Mutating a minibinder against an S-adenosyl-L-methionine methyltransferase

The target was an S-adenosyl-L-methionine methyltransferase from Pseudomonadota.

Target sequence: MSRLDSSIRRLQAQRGCLDWACEAIAGIPGIVIELGLGNGRTYDHLRERFGAGREIYAFDRRLAAHPACVPPADRLLLGELREILPRFAGGPVALAHADLGSGDGLESAALARWLGPALAPLMARGGIALSDQALADPRLSPLALPATVPDGRYFAYRRV

Starting binder sequence: GSSEEDEEDLTPEERKKKKKATEEQVKQFKELFKQMKGLSPQEEFKMLRQHMKEHSGAIEEIRQ

Folding the sequences together gives this model.
């Protein structure tokens, strides 16, 4: 499989998971959080899908997004996720999308281990967490993804 | 998401501007979080959102 084919399959999986999640949270109260803005492609897609219907807050340590995909300033949080995310305990999260894959696999895995327990208290019951890394918390129950998503590429959870 | 980087779309000037905006917000958040000591979660979230509205200029310039 070429690097181009791998990239296309990853992007198709991301889009499929996000589209599914947007429907799955219908009727669940709360905001949307994008954990890992990156180049901004998935944020841009979520913004389009929700229109004015949900607030979306994006988090990253650095601003690398294409200018057309940069969130409004009052919806963009730059800095250490461990310091910022806990400040969202006051508003329920209906959808969390984590894209934690960096060039440092050990750092990404450590962040994912922290993220499950840190995220679950923020989420509305019935809300959805999507992640490129496995999350572990008793309140995050694994969900089956669409059949077009390869095993081990993406993970979905319902907040129970 | 941050799974793939498009470094080809960034000029040295764009990278410098984005780095400066990031450093400014990180510094402002560190100061803000010191002021939140002892607040309830709802008060913290409200204060954070108000702060972001008040300190938006550098990021808004990048969005242009």
């Amino acid at each position: 499989m070429s690097r181009l084919d791998s990239s296309i399959r990853r992007l198709q999986a991301q889009r499929g998971c996000l589209d599914w999640a947007c429907e799955a949270i219908a009727g669940i109260p709360g905001i949307v959080i994008e954990l890992g803005l990156g180049n901004g492609r998935t944020y841009d897609h979520l913004r389009e899908r929700f229109g004015a219907g949900r607030e979306i807050y994006a988090f990253d340590r650095r601003l690398a997004a294409h200018p057309a995909c940069v969130p409004p300033a009052d919806r963009l949080l730059l800095g250490e996720l461990r310091e910022i995310l806990p400040r969202f305990a006051g508003g329920p999260v209906a959808l969390a999308h984590a894209d934690l894959g960096s060039g440092d696999g050990l750092e990404s895995a450590a962040l994912a281990r922290w993220l499950g327990p840190a995220l679950a208290p923020l989420m509305a019951r019935g809300g959805i967490a999507l992640s490129d890394q496995a999350l572990a918390d008793p309140r995050l129950s694994p969900l089956a993804l669409p059949a077009t998503v390869p095993d081990g590429r993406y993970f979905a959870y319902r907040r129970v | 998401g941050s799974s793939e980087e498009d470094e080809e779309d960034l000029t040295p000037e764009e990278r410098k501007k984005k780095k400066k905006a990031t450093e400014e917000q990180v510094k402002q958040f560190k100061e803000l979080f010191k002021q939140m000591k002892g607040l309830s979660p709802q008060e913290e979230f409200k204060m954070l959102r108000q702060h972001m509205k008040e300190h938006s200029g550098a990021i808004e310039e990048i969005r242009q």

All structures and binding changes described here were predicted by computation, not observed in experiments.

The first mutant changed the binder's aspartate 6 to asparagine and leucine 48 to methionine. Asp6, in helix 1, had formed a salt bridge with the target's Arg41, while Leu48, in helix 3, had rested against the target's Leu77, Arg87 and Phe88. The pair was strongly disfavored by the calculation, and no reliable bound structure emerged. Asparagine lacks the charge for a salt bridge, and methionine is more flexible than leucine, so either mutation could have contributed. The starting design remained the baseline.

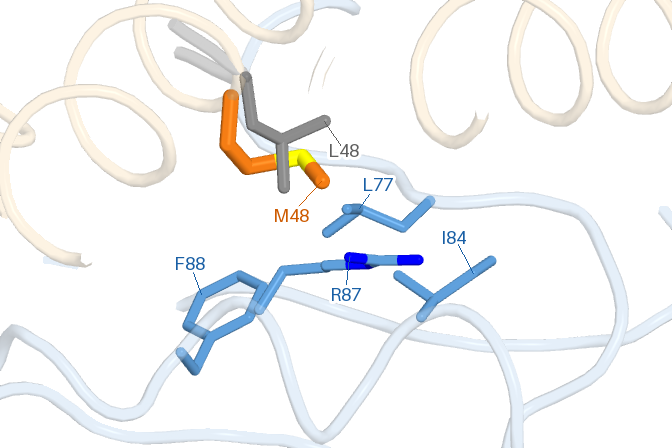
Leucine 48 to methionine, superimposed on the baseline pose, with the old side chain in gray, the new one in orange and the target's Leu77, Ile84, Arg87 and Phe88 in blue. The close-ups each come from a single predicted structure, whose polar contacts are dashed; a bond that most other predictions lack is treated as absent in the text.

In binder helix 2, glutamine 25 was mutated to alanine. The glutamine had hydrogen-bonded to the backbone of the target's Leu76 and Leu78, both in a strand, and had also packed against Leu78. This mutant was predicted to bind more weakly and was dropped. Ala25 still touched Leu78, but a methyl group cannot form hydrogen bonds, which suggested that the strand needed a polar partner here.

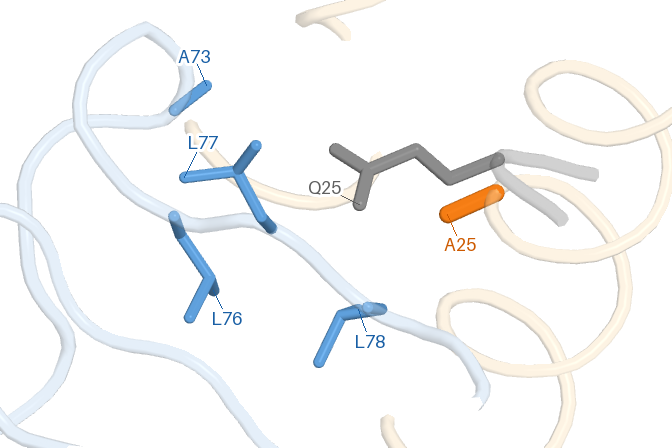
Glutamine 25 to alanine, beside the target's Ala73, Leu76, Leu77 and Leu78.

Glutamate 60 to lysine reversed a charge in binder helix 4, where the glutamate had lain against the target's Ala73 and hydrogen-bonded to its backbone. The mutation was predicted to diminish binding and was not kept. Lys60 found no lasting partner on the target. A carboxylate can accept a hydrogen bond from a backbone NH, whereas a charged lysine can only donate, a likely reason that it could not substitute.

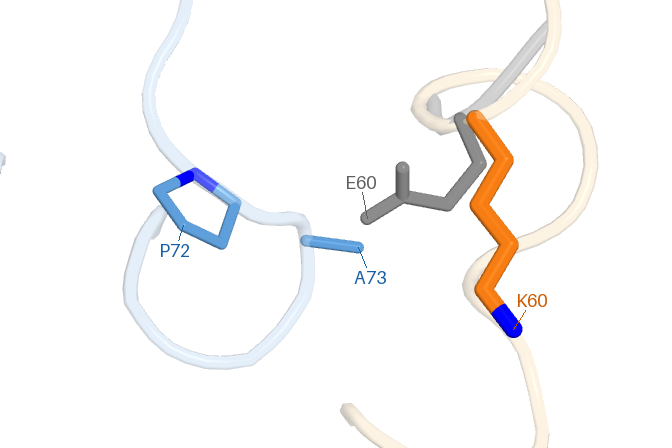
Glutamate 60 to lysine, near the target's Pro72 and Ala73.

The next mutant changed phenylalanine 45 to methionine in binder helix 3. The aromatic ring had covered the target's Phe88, Gly90 and Gly91. The calculation disfavored the change, so phenylalanine stayed. Met45 reached the target's Tyr57, Phe88, Ala89 and Gly90, but the neighboring binder residues Pro41 and Leu48 lost their respective contacts with Ala89 and Phe88. Glycines leave the backbone exposed, and a flat, rigid ring probably covered that surface better than a flexible chain.

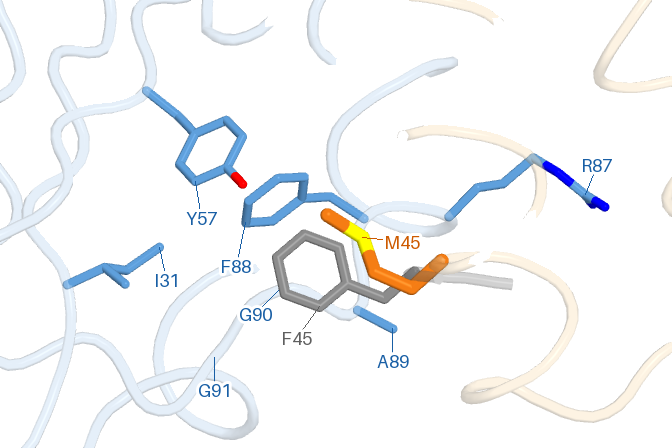
Phenylalanine 45 to methionine, among target residues including Tyr57, Phe88, Ala89, Gly90 and Gly91.

Aspartate 9 to glutamine was then combined with glutamate 44 to valine. The binder's Asp9, in helix 1, had made no persistent target contact, whereas Glu44, in helix 3, had formed a salt bridge with the target's Arg87. Predicted binding was far weaker, with no dependable pose, and both mutations were discarded. Valine cannot pair with arginine and is also a poor helix former. That made position 44 the likelier cause, although it was not tested alone.

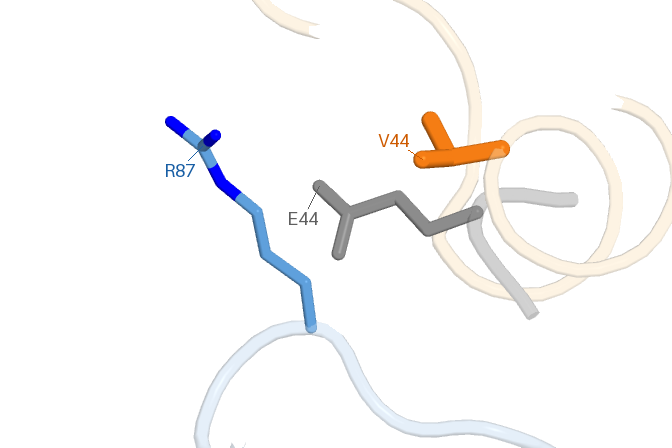
Glutamate 44 to valine, opposite the target's Arg87.

Another mutant carried glutamate 7 to methionine, in binder helix 1, and lysine 18 to histidine, in helix 2. Glu7 had only grazed the target's Arg62. Lys18 had packed against the target's Leu63 and hydrogen-bonded to the backbone of Ala65. This mutant was predicted to bind more tightly and became the baseline.

Met7 lay against the target's Arg62 and Ala64, while His18 preserved the old contacts and added the target's Ala64 and Pro67. The binder's Leu10 and Glu14 also settled onto Ala64 and Pro67, respectively, although its Gly1 gave up hydrogen bonds elsewhere. This target loop is rich in nonpolar side chains, and a thioether and a ring plausibly covered it better than two charged chains. The credit could not be divided between the mutations.

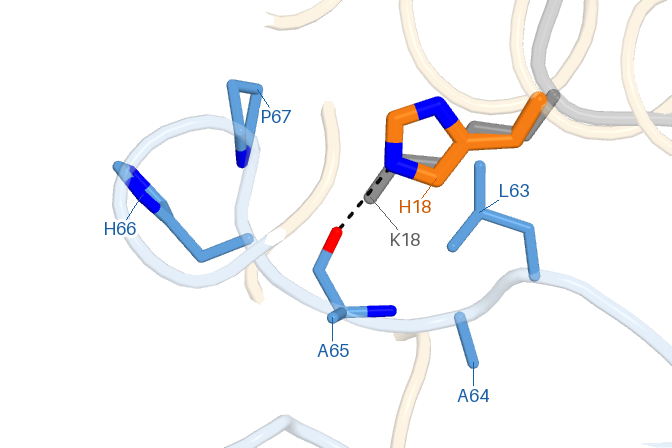
Lysine 18 to histidine, along the target's Leu63, Ala64, Ala65, His66 and Pro67.

Isoleucine 62 to valine removed one carbon from a side chain in binder helix 4 that had touched the target's Pro67 in the new baseline. Predicted binding was essentially unchanged, and isoleucine was retained. Val62 contacted the target's Leu63 instead, so either branched hydrophobic residue seemed adequate here.

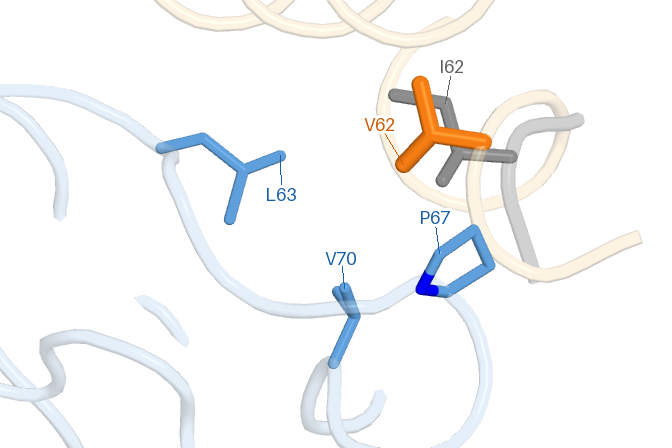
Isoleucine 62 to valine, near the target's Leu63, Pro67 and Val70.

Two aromatic residues were introduced together, by leucine 10 to tyrosine and glutamine 25 to phenylalanine. Leu10, in a binder loop, had rested on the target's Ala64, and Gln25 had bonded to the target backbone at Leu76 and Leu78. The calculation strongly disfavored this mutant and could not place it convincingly on the target, so the baseline stood. Phenylalanine, like alanine, has no side-chain group to make those hydrogen bonds, and either ring may also have been too bulky.

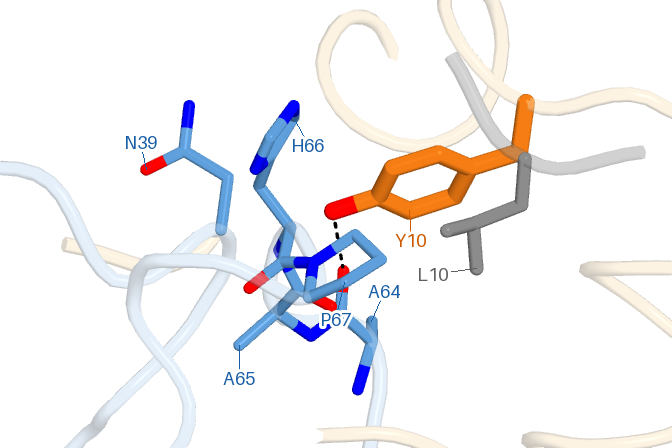
Leucine 10 to tyrosine, beside the target's Asn39, Ala64, Ala65, His66 and Pro67.

Phenylalanine 33 to tyrosine was paired with glutamate 60 to methionine. Phe33, in binder helix 2, had packed against the target's helical residues Glu83, Ile84 and Arg87, while Glu60 had bonded to the backbone of the target's Ala73. Together the mutations were predicted to diminish binding greatly, and neither was adopted. Tyr33 touched only Arg87, and Met60, like the earlier lysine, did not engage the target. Both the added hydroxyl and the missing carboxylate may have mattered.

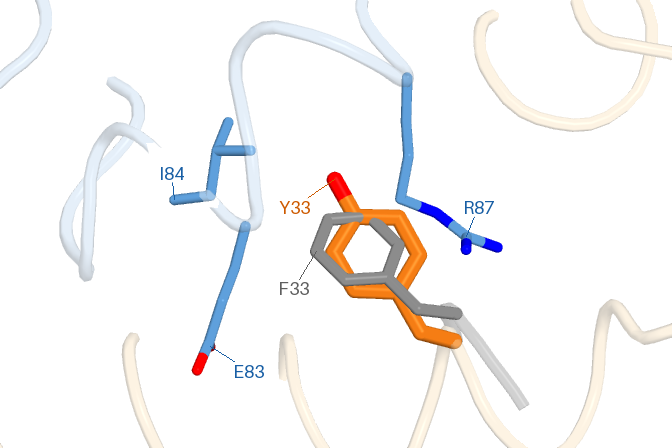
Phenylalanine 33 to tyrosine, facing the target's Glu83, Ile84 and Arg87.

In binder helix 4, isoleucine 59 was mutated to tyrosine. The isoleucine had sat against the target's Ala73 and Leu76. The mutant was predicted to bind much more weakly and was set aside. Tyr59 kept both contacts and even reached the target's Leu78, but the binder's His18 lost the target's Ala64 and its bond to Ala65, and the binder's Glu14 left Pro67. The larger ring probably shifted helix 2 on the target loop, so a local gain came at a cost elsewhere.

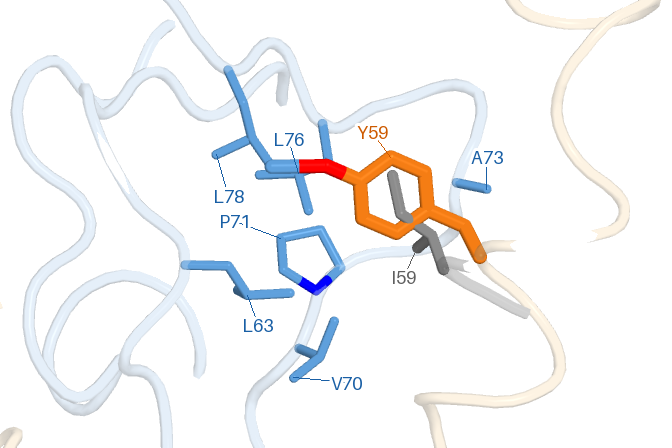
Isoleucine 59 to tyrosine, with target residues including Ala73, Leu76 and Leu78.

The following mutant changed lysine 53 to arginine and arginine 63 to tyrosine. Lys53, in binder helix 3, had touched the target's Asp74. Arg63, in helix 4, had stretched along the target's Val70, Pro71 and Pro72, hydrogen-bonding to the backbone of the first two. The combination was heavily disfavored by the calculation and was not carried forward. Arg53 still met Asp74, but Tyr63 merely packed against the target's Pro67 and Val70, and the binder's Glu60 lost its bond to Ala73. Arginine is well suited to bonding with exposed loop carbonyls, so its removal was the more plausible cause.

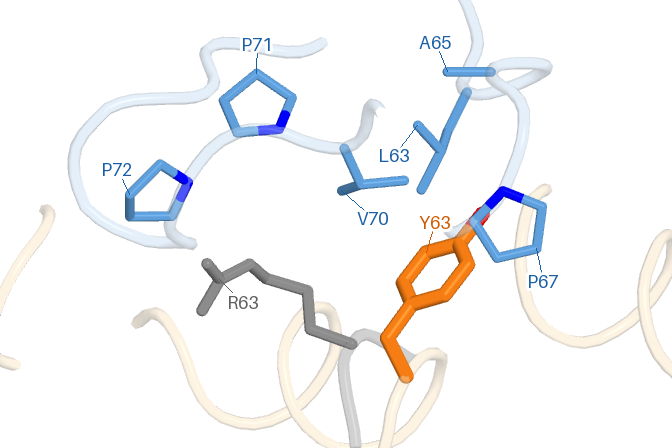
Arginine 63 to tyrosine, near target residues including Pro67, Val70, Pro71 and Pro72.

Phenylalanine 33 to tryptophan and leucine 48 to valine enlarged one binder side chain and shortened another. Phe33 had contacted the target's Glu83, Ile84 and Arg87, and Leu48 its Leu77, Arg87 and Phe88. The calculation neither favored nor disfavored the pair appreciably, and the baseline was kept. Trp33 held on to Ile84 and Arg87, while Val48 no longer reached the target consistently. The larger ring, or a new salt bridge between the binder's Glu5 and the target's Arg3, may have offset that loss.

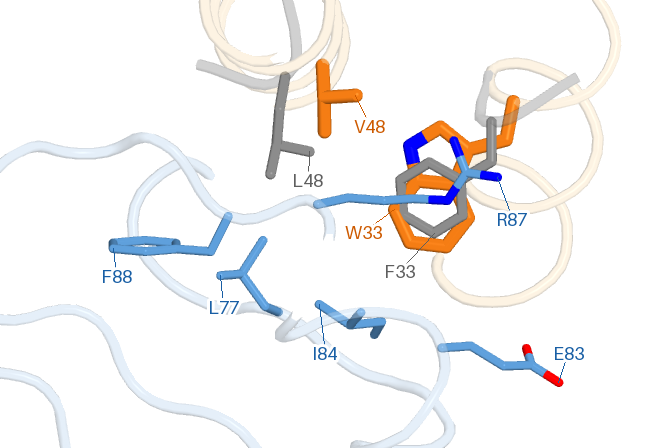
Phenylalanine 33 to tryptophan and leucine 48 to valine, with the target's Leu77, Glu83, Ile84, Arg87 and Phe88.

Within binder helix 3, arginine 49 to tryptophan was tested alongside methionine 52 to isoleucine. Arg49 had leaned on the target's Tyr57, and Met52 had extended across its Tyr57, Asp74, Arg75 and Leu77. A large drop in binding was predicted, without a trustworthy structure, and the mutant was abandoned. Short, branched isoleucine may have lacked methionine's reach, or tryptophan may have crowded Tyr57.

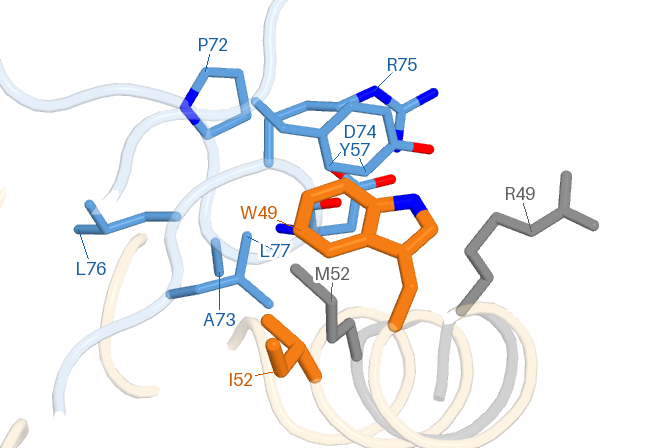
Arginine 49 to tryptophan and methionine 52 to isoleucine, superimposed on the baseline pose near target residues including Tyr57, Asp74, Arg75 and Leu77.

Two binder loop positions were changed next, serine 2 to glutamate and leucine 10 to phenylalanine. Ser2 had hydrogen-bonded to the target's Asp60 through both backbone and side chain, and Leu10 had touched the target's Ala64. This mutant was predicted to bind far more weakly, leaving the baseline in place. Glu2 left Asp60 and only brushed the target's Asp99, as might be expected of an acid placed near other acids. Phe10 spread over the target's Ala64, Ala65 and His66, but the binder's Glu14 and His18 both lost the target's Pro67. Charge repulsion and crowding were both possible explanations.

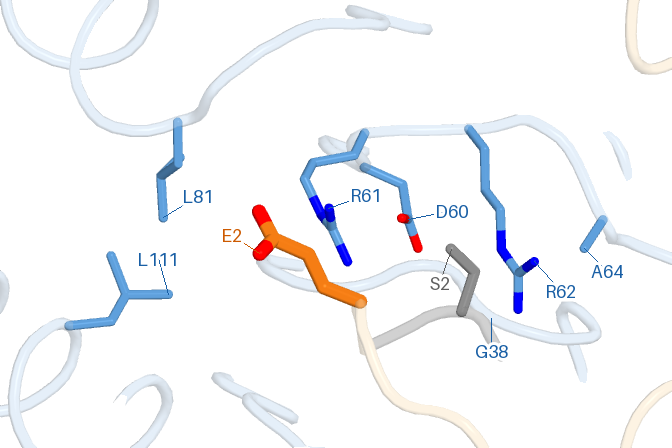
Serine 2 to glutamate, among target residues including Gly38, Asp60, Arg61 and Arg62.

Leucine 10 to methionine was then combined with glutamine 25 to lysine, again replacing the binder's contact with the target's Ala64 and its bonds to the Leu76 and Leu78 backbone. The calculation sharply disfavored the pair and gave no credible pose, so neither was retained. Lysine cannot both donate and accept hydrogen bonds as an amide does, and its charge may have been costly to bury. Methionine's share of the loss was unknown.

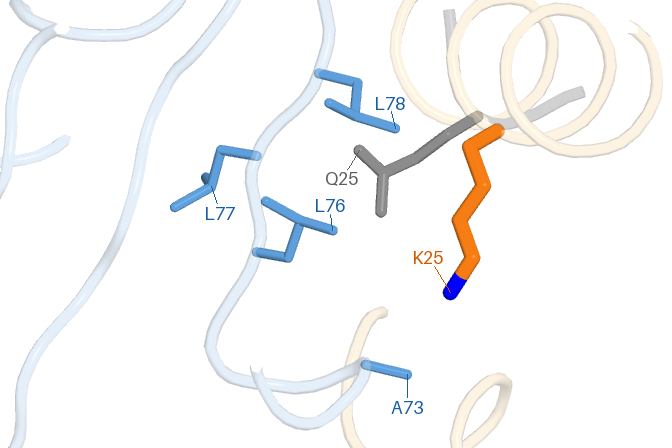
Glutamine 25 to lysine, superimposed on the baseline pose beside the target's Ala73, Leu76, Leu77 and Leu78.

Glutamine 25 to asparagine shortened the same binder side chain, which had bonded to the target's Leu76 and Leu78, by one methylene group. This mutation was predicted to boost binding and was carried into a new baseline. Asn25 kept the hydrogen bond and packing with Leu78, though not the bond to Leu76, and the binder's Val26 now touched Leu78 too. Some other packing was lost, so the contacts did not fully explain the gain. Unlike alanine, phenylalanine and lysine, asparagine preserved the amide, and it may have fitted the gap with less loss of flexibility than glutamine.

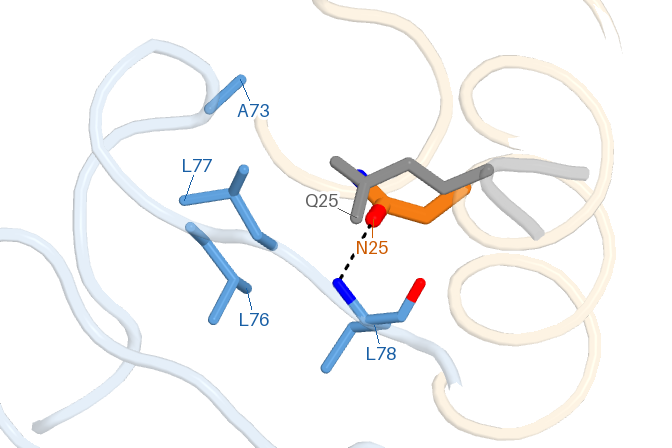
Glutamine 25 to asparagine, against the target's Ala73, Leu76, Leu77 and Leu78.

Phenylalanine 29 to tyrosine added a hydroxyl to a ring in binder helix 2 that had packed against the target's Leu77. The mutant was predicted to bind more weakly, and phenylalanine was kept. Tyr29 maintained that packing and gained a hydrogen bond to the backbone of the target's Leu76. Its contacts thus offered no clear explanation, although the new bond may not have repaid the cost of removing water from the hydroxyl.

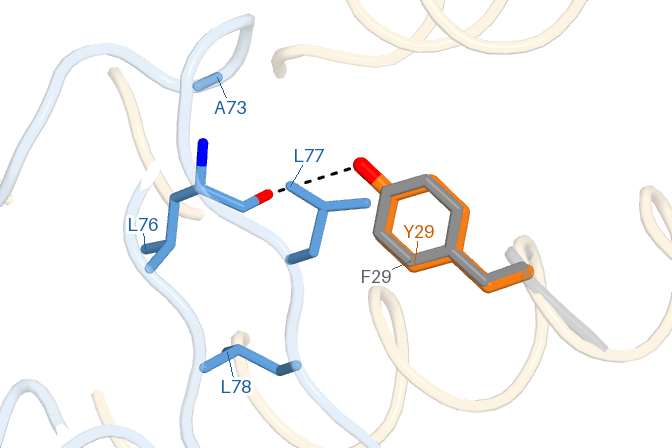
Phenylalanine 29 to tyrosine, beside the target's Ala73, Leu76, Leu77 and Leu78.

The best design overall carried glutamate 7 to methionine, lysine 18 to histidine and glutamine 25 to asparagine. It was predicted to bind much more tightly than the starting design, with a confidently modelled interface.

Final binder sequence: GSSEEDMEDLTPEERKKHKKATEENVKQFKELFKQMKGLSPQEEFKMLRQHMKEHSGAIEEIRQ

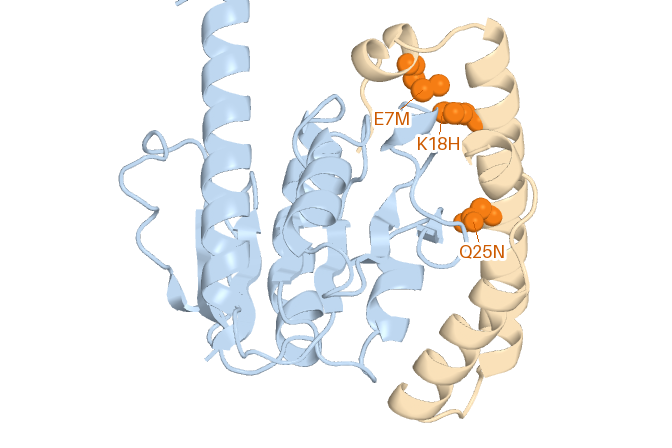
The final complex, with the target in pale blue, the binder in pale orange and the side chains that differed from the start as orange spheres.

The predictions favored a binder that combined close hydrophobic packing with hydrogen bonds to the target's exposed backbone. The target strand from Leu76 to Leu78 called for an amide at binder position 25, preferably asparagine, with phenylalanine at 29 and a compact aliphatic residue at 59. The target loop from Arg62 to Pro67 was best covered by the binder's Met7 and His18, tested only as a pair, together with Leu10. The stretch from the target's Val70 to Ala73 suited the binder's Glu60 and probably Arg63, and the surface from Phe88 to Gly91 suited its Phe45. Evidence from double mutants also supported keeping the binder's Glu44 opposite the target's Arg87 and its Met52 near Tyr57 and Leu77.

The calculation tolerated valine at binder position 62, and tryptophan at 33 together with valine at 48. It disfavored losing the amide at 25 or the carboxylate at 60, replacing the ring at 45 with methionine, and placing tyrosine at 29 or 59, even where the new side chain added contacts of its own.